# Nanobody design against a phosphoglycerate mutase family protein

The target is a phosphoglycerate mutase family protein from Actinomycetes.

Target sequence: MELLLIRHARPHHIVDPSGADPALDPDGQEQAQLLAKALRGGRHGEIHRLVSSPMRRARQTAEFVRSTLSLPVEFDDRIAELDRGWTTYGVNLDAYPTRSLLFHDMNSGRLGENTFDPDAFRERAVAGVEDIVTAADDDSRVAVVCHGGVINAYLAHILGTDRLFFTFPTYTSVTRVHAHGDELRELLSVNEADHLR

Starting nanobody, numbered sequentially along the chain: QVQLVESGGGLVQAGGSLRLSCAASGFSLSTFGAHWYRQAPGKEREWVAAISADSSRIHYADSVKGRFTISRDNAKNTVYLQMNSLKPEDTAVYYCNVTGERPGLFQGYYWGQGTQVTVSA

A model of the two together, with the target as the first chain:
Amino acid sequence: MELLLIRHARPHHIVDPSGADPALDPDGQEQAQLLAKALRGGRHGEIHRLVSSPMRRARQTAEFVRSTLSLPVEFDDRIAELDRGWTTYGVNLDAYPTRSLLFHDMNSGRLGENTFDPDAFRERAVAGVEDIVTAADDDSRVAVVCHGGVINAYLAHILGTDRLFFTFPTYTSVTRVHAHGDELRELLSVNEADHLR
Amino acid sequence: QVQLVESGGGLVQAGGSLRLSCAASGFSLSTFGAHWYRQAPGKEREWVAAISADSSRIHYADSVKGRFTISRDNAKNTVYLQMNSLKPEDTAVYYCNVTGERPGLFQGYYWGQGTQVTVSA
């Protein structure tokens, strides 16, 4: 089977003391439309299943794909991002004058004022993605709308690295993995975004 | 010091105009998209307008279309919001948010501290 890990489109950058779960902003809506058009045009081949994180930014991205391809959306809580329940979306760059500092903190379970368990996040995200892969028919292609952290966790798993965070996928980017039964996860590409121009 | 500072708020009568400025210091806006948000007392922060780093994409909320104009001057490291035909419902604290658009930058952000706009009937 072939796995397409898709980062959600751009959401609003908000602060919400009750928990930030932002909708797509207007740029994000355009990005999601371009993604859906590229998938309909067969840029990545025929899509047989569509799975999404339940978070609003992922659901709304998946809705553009659903309506364009006429595929039902399946939801999986395990592919939700590490920031679920946090009061802000995005990273305040005041705290991170260099990318090295940003990656160091994320790999240590810190992002701004928030903390998380990197091992627990990795375990949850990998289990969610692997269950999607193992449940799929051998000749199928599954689009999974998720998040930068989930994509990093799964790639770290198949590459066999303890460096959990090492890349920043572009909004609506496509990362492709070919699963050869239970034995091999072949990385075909990372961060394809040509549909954005 | 990295800062993003809004200015140009104040008290104005309905039908009047204000121009908000959002000035960056300690970093260049040239690779950042910019957004204006506003928050009225007891309400959620709402999006108002957006402009891309190169000004090629500009968007407005339906409530402000035709009345507000977002612009930028990268040489002055500043984003503007021209607000015309102001209404009492435009009363809010206005916030500038800038977000990295280049692939070499993380899609992180800066927020300003806000500037109060009050529109009297």

Every structure here is predicted, and every binding outcome is inferred from those structures rather than measured.

## CDR2 and the end of CDR3

The first design changes His59→Tyr in the binder's CDR2 and ranks lower than the starting nanobody, which remains the reference (the best design so far). Neither has a reliable placement on the target, so contacts cannot explain the difference.

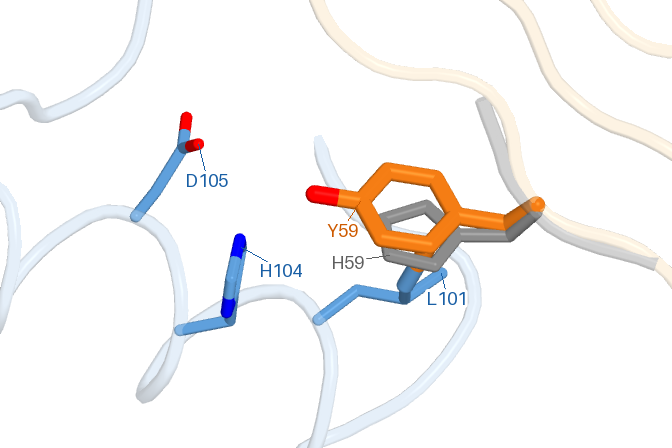
His59→Tyr beside target Leu101, His104 and Asp105, with the old binder overlaid on the new pose, the old side chain gray, the new one orange and target residues blue. The close-ups each come from a single predicted structure, whose polar contacts are dashed; a bond that most other predictions lack is treated as absent in the text.

Combining His59→Val with Tyr109→Arg and Tyr110→Phe in CDR3 comes out behind in the prediction. The binding mode is still uncertain, and no single change can be blamed.

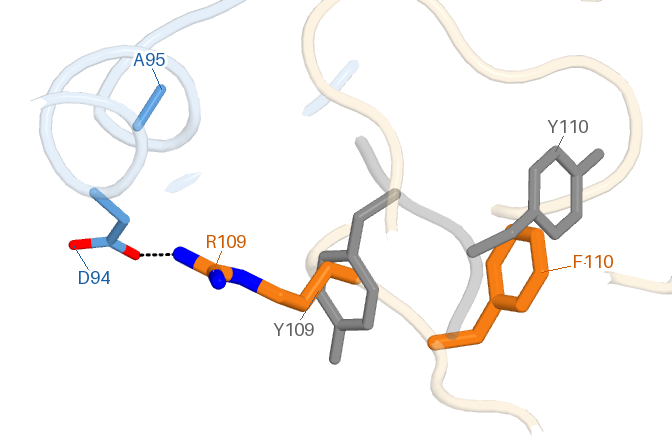
Overlay of Tyr109→Arg and Tyr110→Phe near target Asp94 and Ala95.

Tyr109→Asn alone ranks lower. A small amide replaces a broad aromatic ring, but without a dependable pose there is no lost contact to point to.

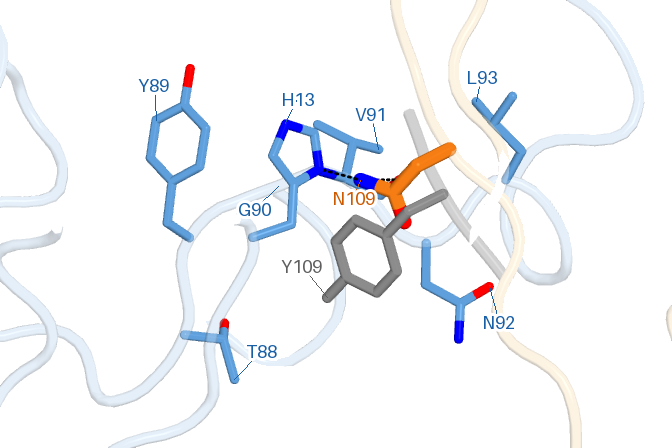
Tyr109→Asn with target His13 and the stretch from Thr88 to Leu93.

## CDR3 from base to tip

With Gly104→Ser in the middle of CDR3, the modelled interface improves greatly. The nanobody now takes a well-defined position, where Ser104 rests against target Phe168 and hydrogen-bonds through its backbone to target Arg7. Glycine could make that backbone bond too, so serine may help by limiting the loop's flexibility while adding a small packing surface. This design becomes the reference.

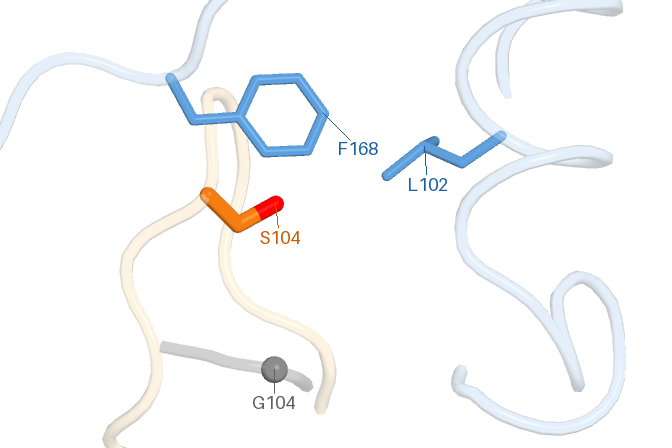
Overlay of Gly104→Ser near target Leu102 and Phe168.

Adding Gly100→Asp in CDR3 leaves the ranking about level. The glycine has no consistent partner, and the aspartate only grazes target Leu93. Binder Arg102 also moves away from target Arg99, giving up both packing and a like-charge approach, effects that may cancel. The reference is unchanged.

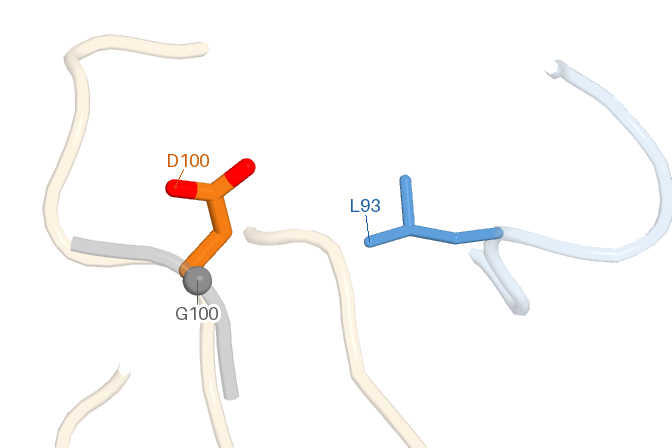
Gly100→Asp beside target Leu93.

Together, Thr99→Ser, Gly100→Asp and Gln107→Pro come out ahead in the prediction. Binder Thr99 hydrogen-bonds to target Arg10 and lies against His13, whereas Ser99 only brushes Arg10 in this model. Pro107 trades the glutamine's contacts with target His13 and Tyr171 for Tyr89 and Gly90, keeping the backbone bond to Val91. Binder Glu101 gains a salt bridge to target Arg10, though binder Arg57 brings a like charge near it.

Proline may stiffen the loop usefully, but only Asp100 has been tried alone, so the credit cannot be assigned. All three changes are carried forward.

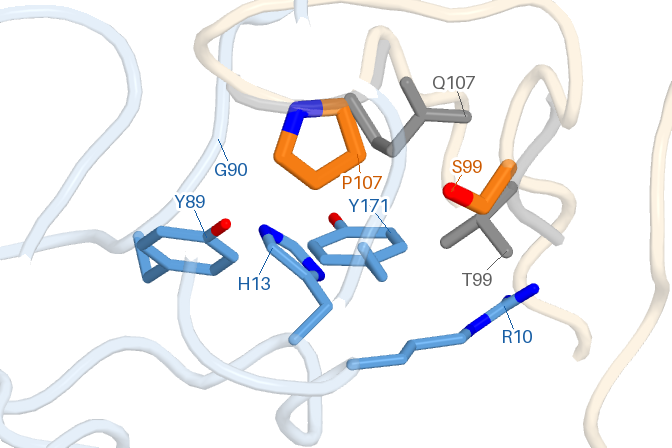
Gln107→Pro and Thr99→Ser with target Arg10, His13, Tyr89, Gly90 and Tyr171.

The next design joins Arg57→Val in CDR2 with Ser104→Gly and Leu105→Arg, and ranks far lower. In the reference, binder Arg57 forms a salt bridge with target Asp27, and binder Leu105 sits among target Met106, Gly148, Phe165 and Phe168. The new design has no settled placement. Removing the salt bridge, restoring glycine and offering a charge to a hydrophobic pocket could each contribute.

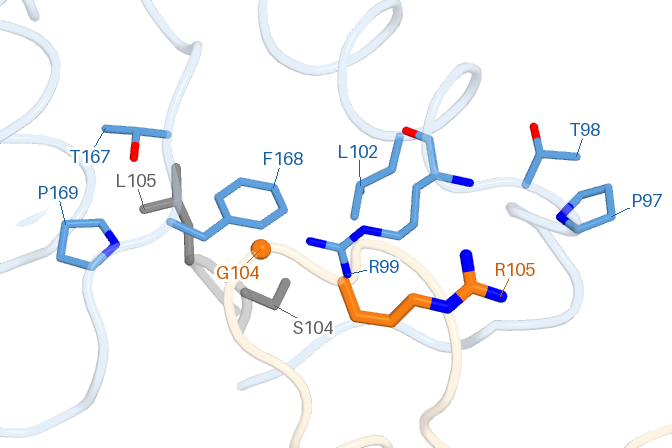
Leu105→Arg and Ser104→Gly, laid onto the earlier pose near target Arg99, Leu102, Thr167 and Phe168.

Tyr110→Ile, at the end of CDR3, ranks higher. The tyrosine lies against target Leu93 and Asp94, while the isoleucine makes no lasting contact. Binder Phe27 and Val2 now take up those two partners, which suggests that removing the ring lets other residues settle in. Binder His35 also switches its hydrogen bond from target Arg10 to Asp25, and Arg10 parts from both Arg57 and Glu101 of the binder. Ile110 joins the reference.

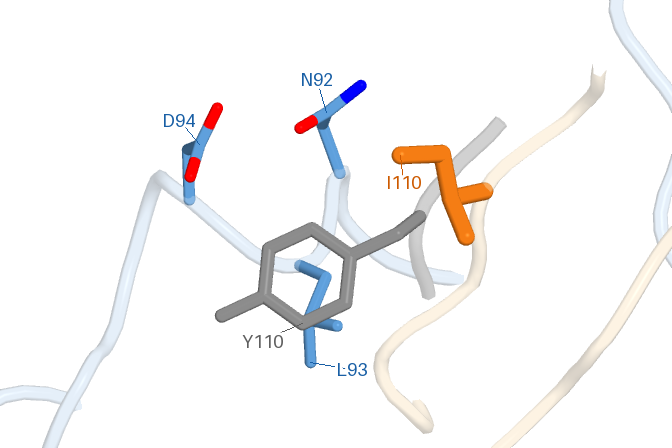
Tyr110→Ile with target Asn92, Leu93 and Asp94.

## The centre of the CDR3 contact

Under Pro107→Gly, the modelled interface deteriorates sharply. The backbone bond to target Val91 survives, but the ring's packing against target His13 and Tyr89 disappears, and glycine probably loosens the loop. Two CDR1 contacts also go: binder Phe27 with target Leu93, and binder His35 with target Asp25.

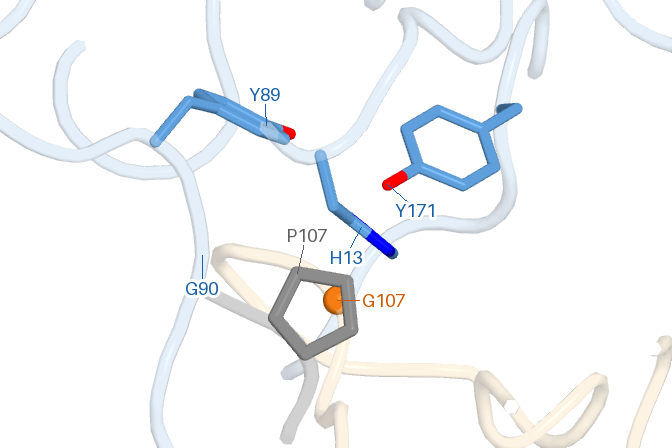
Pro107→Gly with target His13, Tyr89, Gly90 and Tyr171.

Ser104→Phe comes out far behind in the prediction. The new residue keeps the backbone bond to target Arg7 and the contact with Phe168, and also reaches target Arg99 and Leu102. Yet the same two CDR1 contacts are lost. The bulky ring may shift how the whole binder sits, so that extra local packing brings no net benefit.

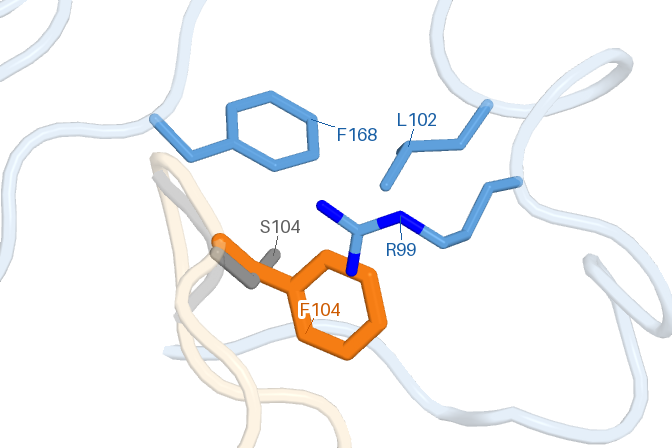
Ser104→Phe with target Arg99, Leu102 and Phe168.

One position earlier, Pro103→Leu ranks much lower. The proline touches target Thr170 and makes a backbone hydrogen bond to target Arg99. Leucine gives up both to lean against Arg99 and Phe168, and the two CDR1 contacts again disappear. Proline's hold on the loop's shape may matter more than added hydrophobic surface.

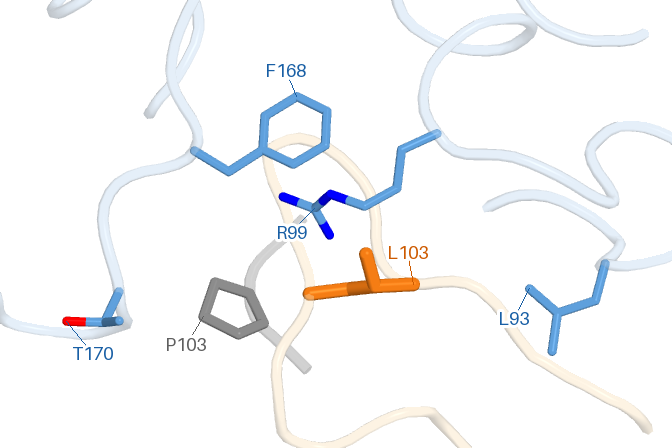
Pro103→Leu with target Leu93, Arg99, Phe168 and Thr170.

With Phe27→Tyr in CDR1, Ser52→Leu in CDR2 and Leu105→Asn in CDR3, the modelled interface deteriorates greatly. Binder Tyr27 loses target Leu93, while Leu52 makes fuller contact with target Asp27 than the serine does. Asn105 gives up the hydrophobic pocket and the backbone bond to target Arg7, and hydrogen-bonds to target Arg99 instead. A polar amide is a plausible mismatch for that pocket, although its effect is not isolated here.

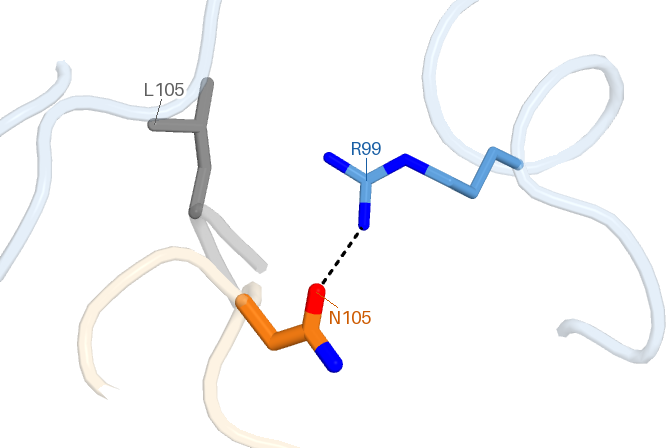
Overlay of Leu105→Asn beside target Arg99.

Pro107→Leu falls far behind in the prediction. Like proline, leucine touches target His13 and Tyr89 and keeps the backbone bond to Val91, so local contacts do not explain the drop. Farther away, binder Phe27 and His35 lose target Leu93 and Asp25. Since glycine and leucine both fare badly, proline's constrained backbone is a likely advantage.

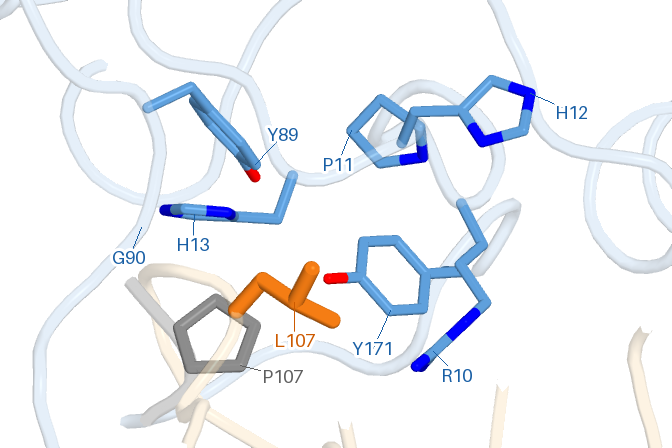
Pro107→Leu with target Arg10 to His13, Tyr89, Gly90 and Tyr171.

## The CDR3 pockets and neighbouring loops

A design carrying His35→Leu, Ser99→Glu and Pro103→Leu ranks far lower. Binder Leu35 loses the hydrogen bond to target Asp25 and only skims that region. In the current reference, binder Ser99 hydrogen-bonds to target Arg10 and His13. Glutamate instead forms a salt bridge with Arg10 and a hydrogen bond to target Tyr171, but puts its negative charge near Asp25. Leu103 keeps the proline's contacts this time, yet it is so costly alone that the other two changes are hard to judge.

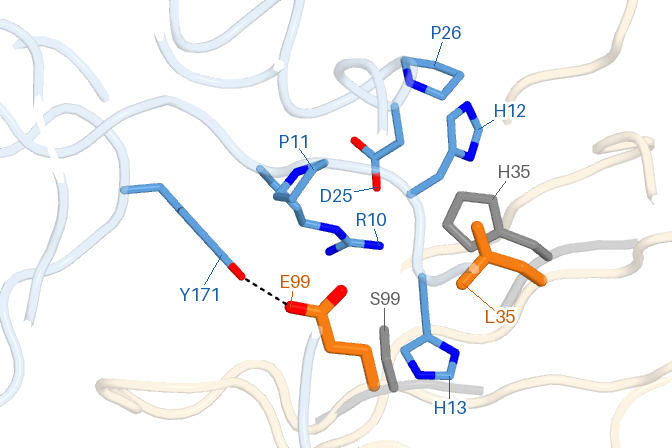
Ser99→Glu and His35→Leu with target Arg10, His12, His13, Asp25 and Tyr171.

Leu105→Phe comes out behind in the prediction. The ring retains the leucine's contacts and adds target Phe103, Asn152 and Thr167, so lost contacts do not account for the result. The pocket may simply fit leucine's smaller, branched shape more comfortably.

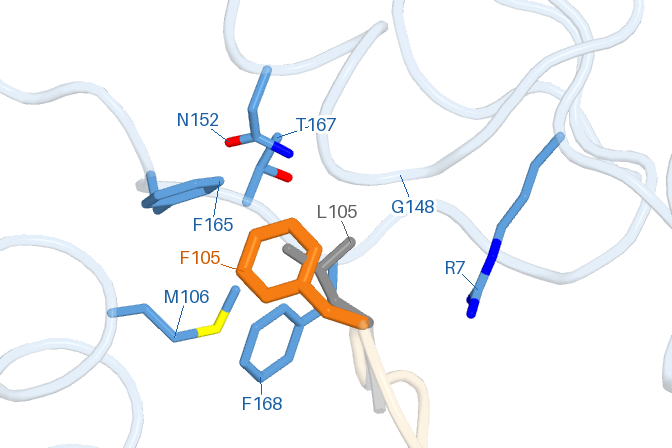
Leu105→Phe with target Arg7, Met106, Asn152, Phe165 and Phe168.

When Phe32→Tyr, Ser99→Ala and Phe106→Tyr are made together, the modelled interface deteriorates. Either ring at CDR1 position 32 rests on target Leu93, while Ala99 loses the serine's hydrogen bonds. Binder Tyr106 gains a hydrogen bond to target Asp83 but loses the phenylalanine's packing against target Glu81 and Leu82. Binder His35 and Pro103 also let go of target Asp25 and Thr170. The cost could lie in the hydroxyl removed or in those added.

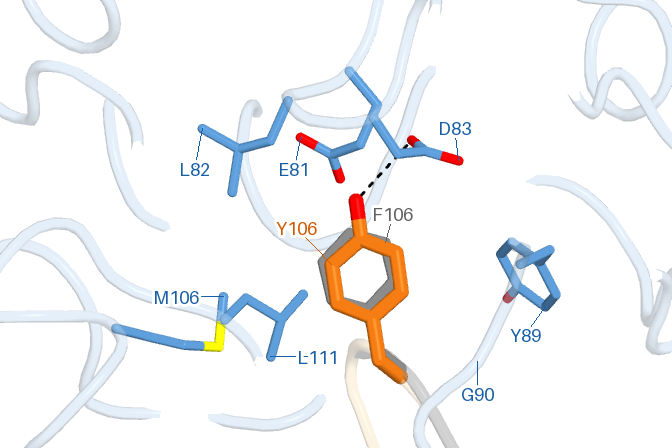
Phe106→Tyr with target Glu81 to Asp83, Tyr89, Met106 and Leu111.

His59→Val, Pro103→Gln and Gly108→Ile together rank far lower. Binder Val59 still touches target Pro26 but cannot reproduce the histidine's hydrogen bond to Asp27. Gln103 adds contact with target Phe168 and a hydrogen bond to Thr170, and Ile108 presses on target Leu93, which glycine hardly reaches. Meanwhile binder His35 loses its bond to target Asp25, and binder Tyr37 and Arg57 lose packing against target His12 and Asp27. The larger CDR3 residues may disturb the overall fit, but the changes cannot be separated.

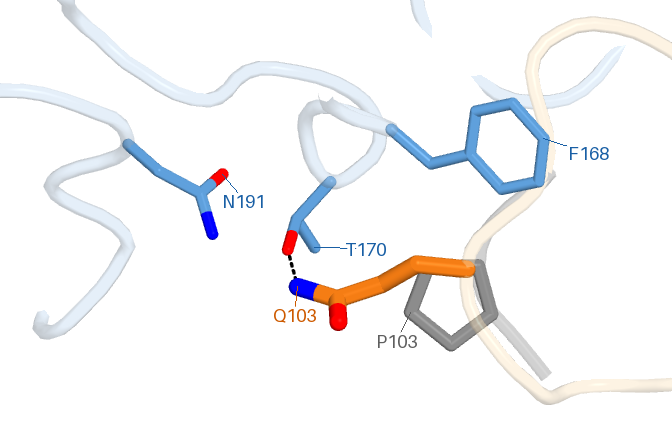
Pro103→Gln with target Phe168, Thr170 and Asn191.

## The whole interface

The best design overall carries Thr99→Ser, Gly100→Asp, Gly104→Ser, Gln107→Pro and Tyr110→Ile, all in CDR3. It ranks far higher than the starting nanobody, and its interface is predicted with confidence.

Final sequence: QVQLVESGGGLVQAGGSLRLSCAASGFSLSTFGAHWYRQAPGKEREWVAAISADSSRIHYADSVKGRFTISRDNAKNTVYLQMNSLKPEDTAVYYCNVSDERPSLFPGYIWGQGTQVTVSA

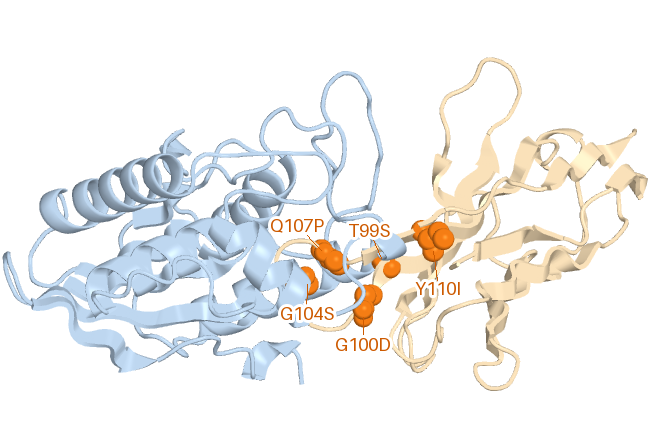
The final complex, with the target pale blue, the binder pale orange and side chains that differ from the start as orange spheres.

## What the target wants from a binder

The predictions favor a well-shaped CDR3 that combines backbone hydrogen bonds with hydrophobic packing. The clearest preferences are a small serine at 104 and prolines at 103 and 107. Between them, binder Leu105 occupies the pocket lined by target Met106, Phe165 and Phe168, and binder Phe106 lies against target Leu82, Tyr89 and Leu111. Binder Tyr109 pairs its backbone with target Val91 and Leu93, while isoleucine is preferred to tyrosine at 110.

Around this loop, the favored model has polar residues facing polar partners: binder Ser99 with target Arg10 and His13, binder His35 with target Asp25, and binder Arg57 and His59 with target Asp27. Binder Phe27 and Phe32 cover target Leu93, and framework Tyr37 and Trp47 meet target His12. These roles rest mainly on modelled contacts rather than isolated changes.

The predictions disfavor glycine at 104 or 107, leucine in place of either proline, and phenylalanine at 104 or 105. Polar or charged residues at 105 also look unsuitable, though they appear only alongside other changes. Extra local contacts are a poor guide on their own, especially when the CDR1 contacts with target Asp25 and Leu93 are lost in exchange.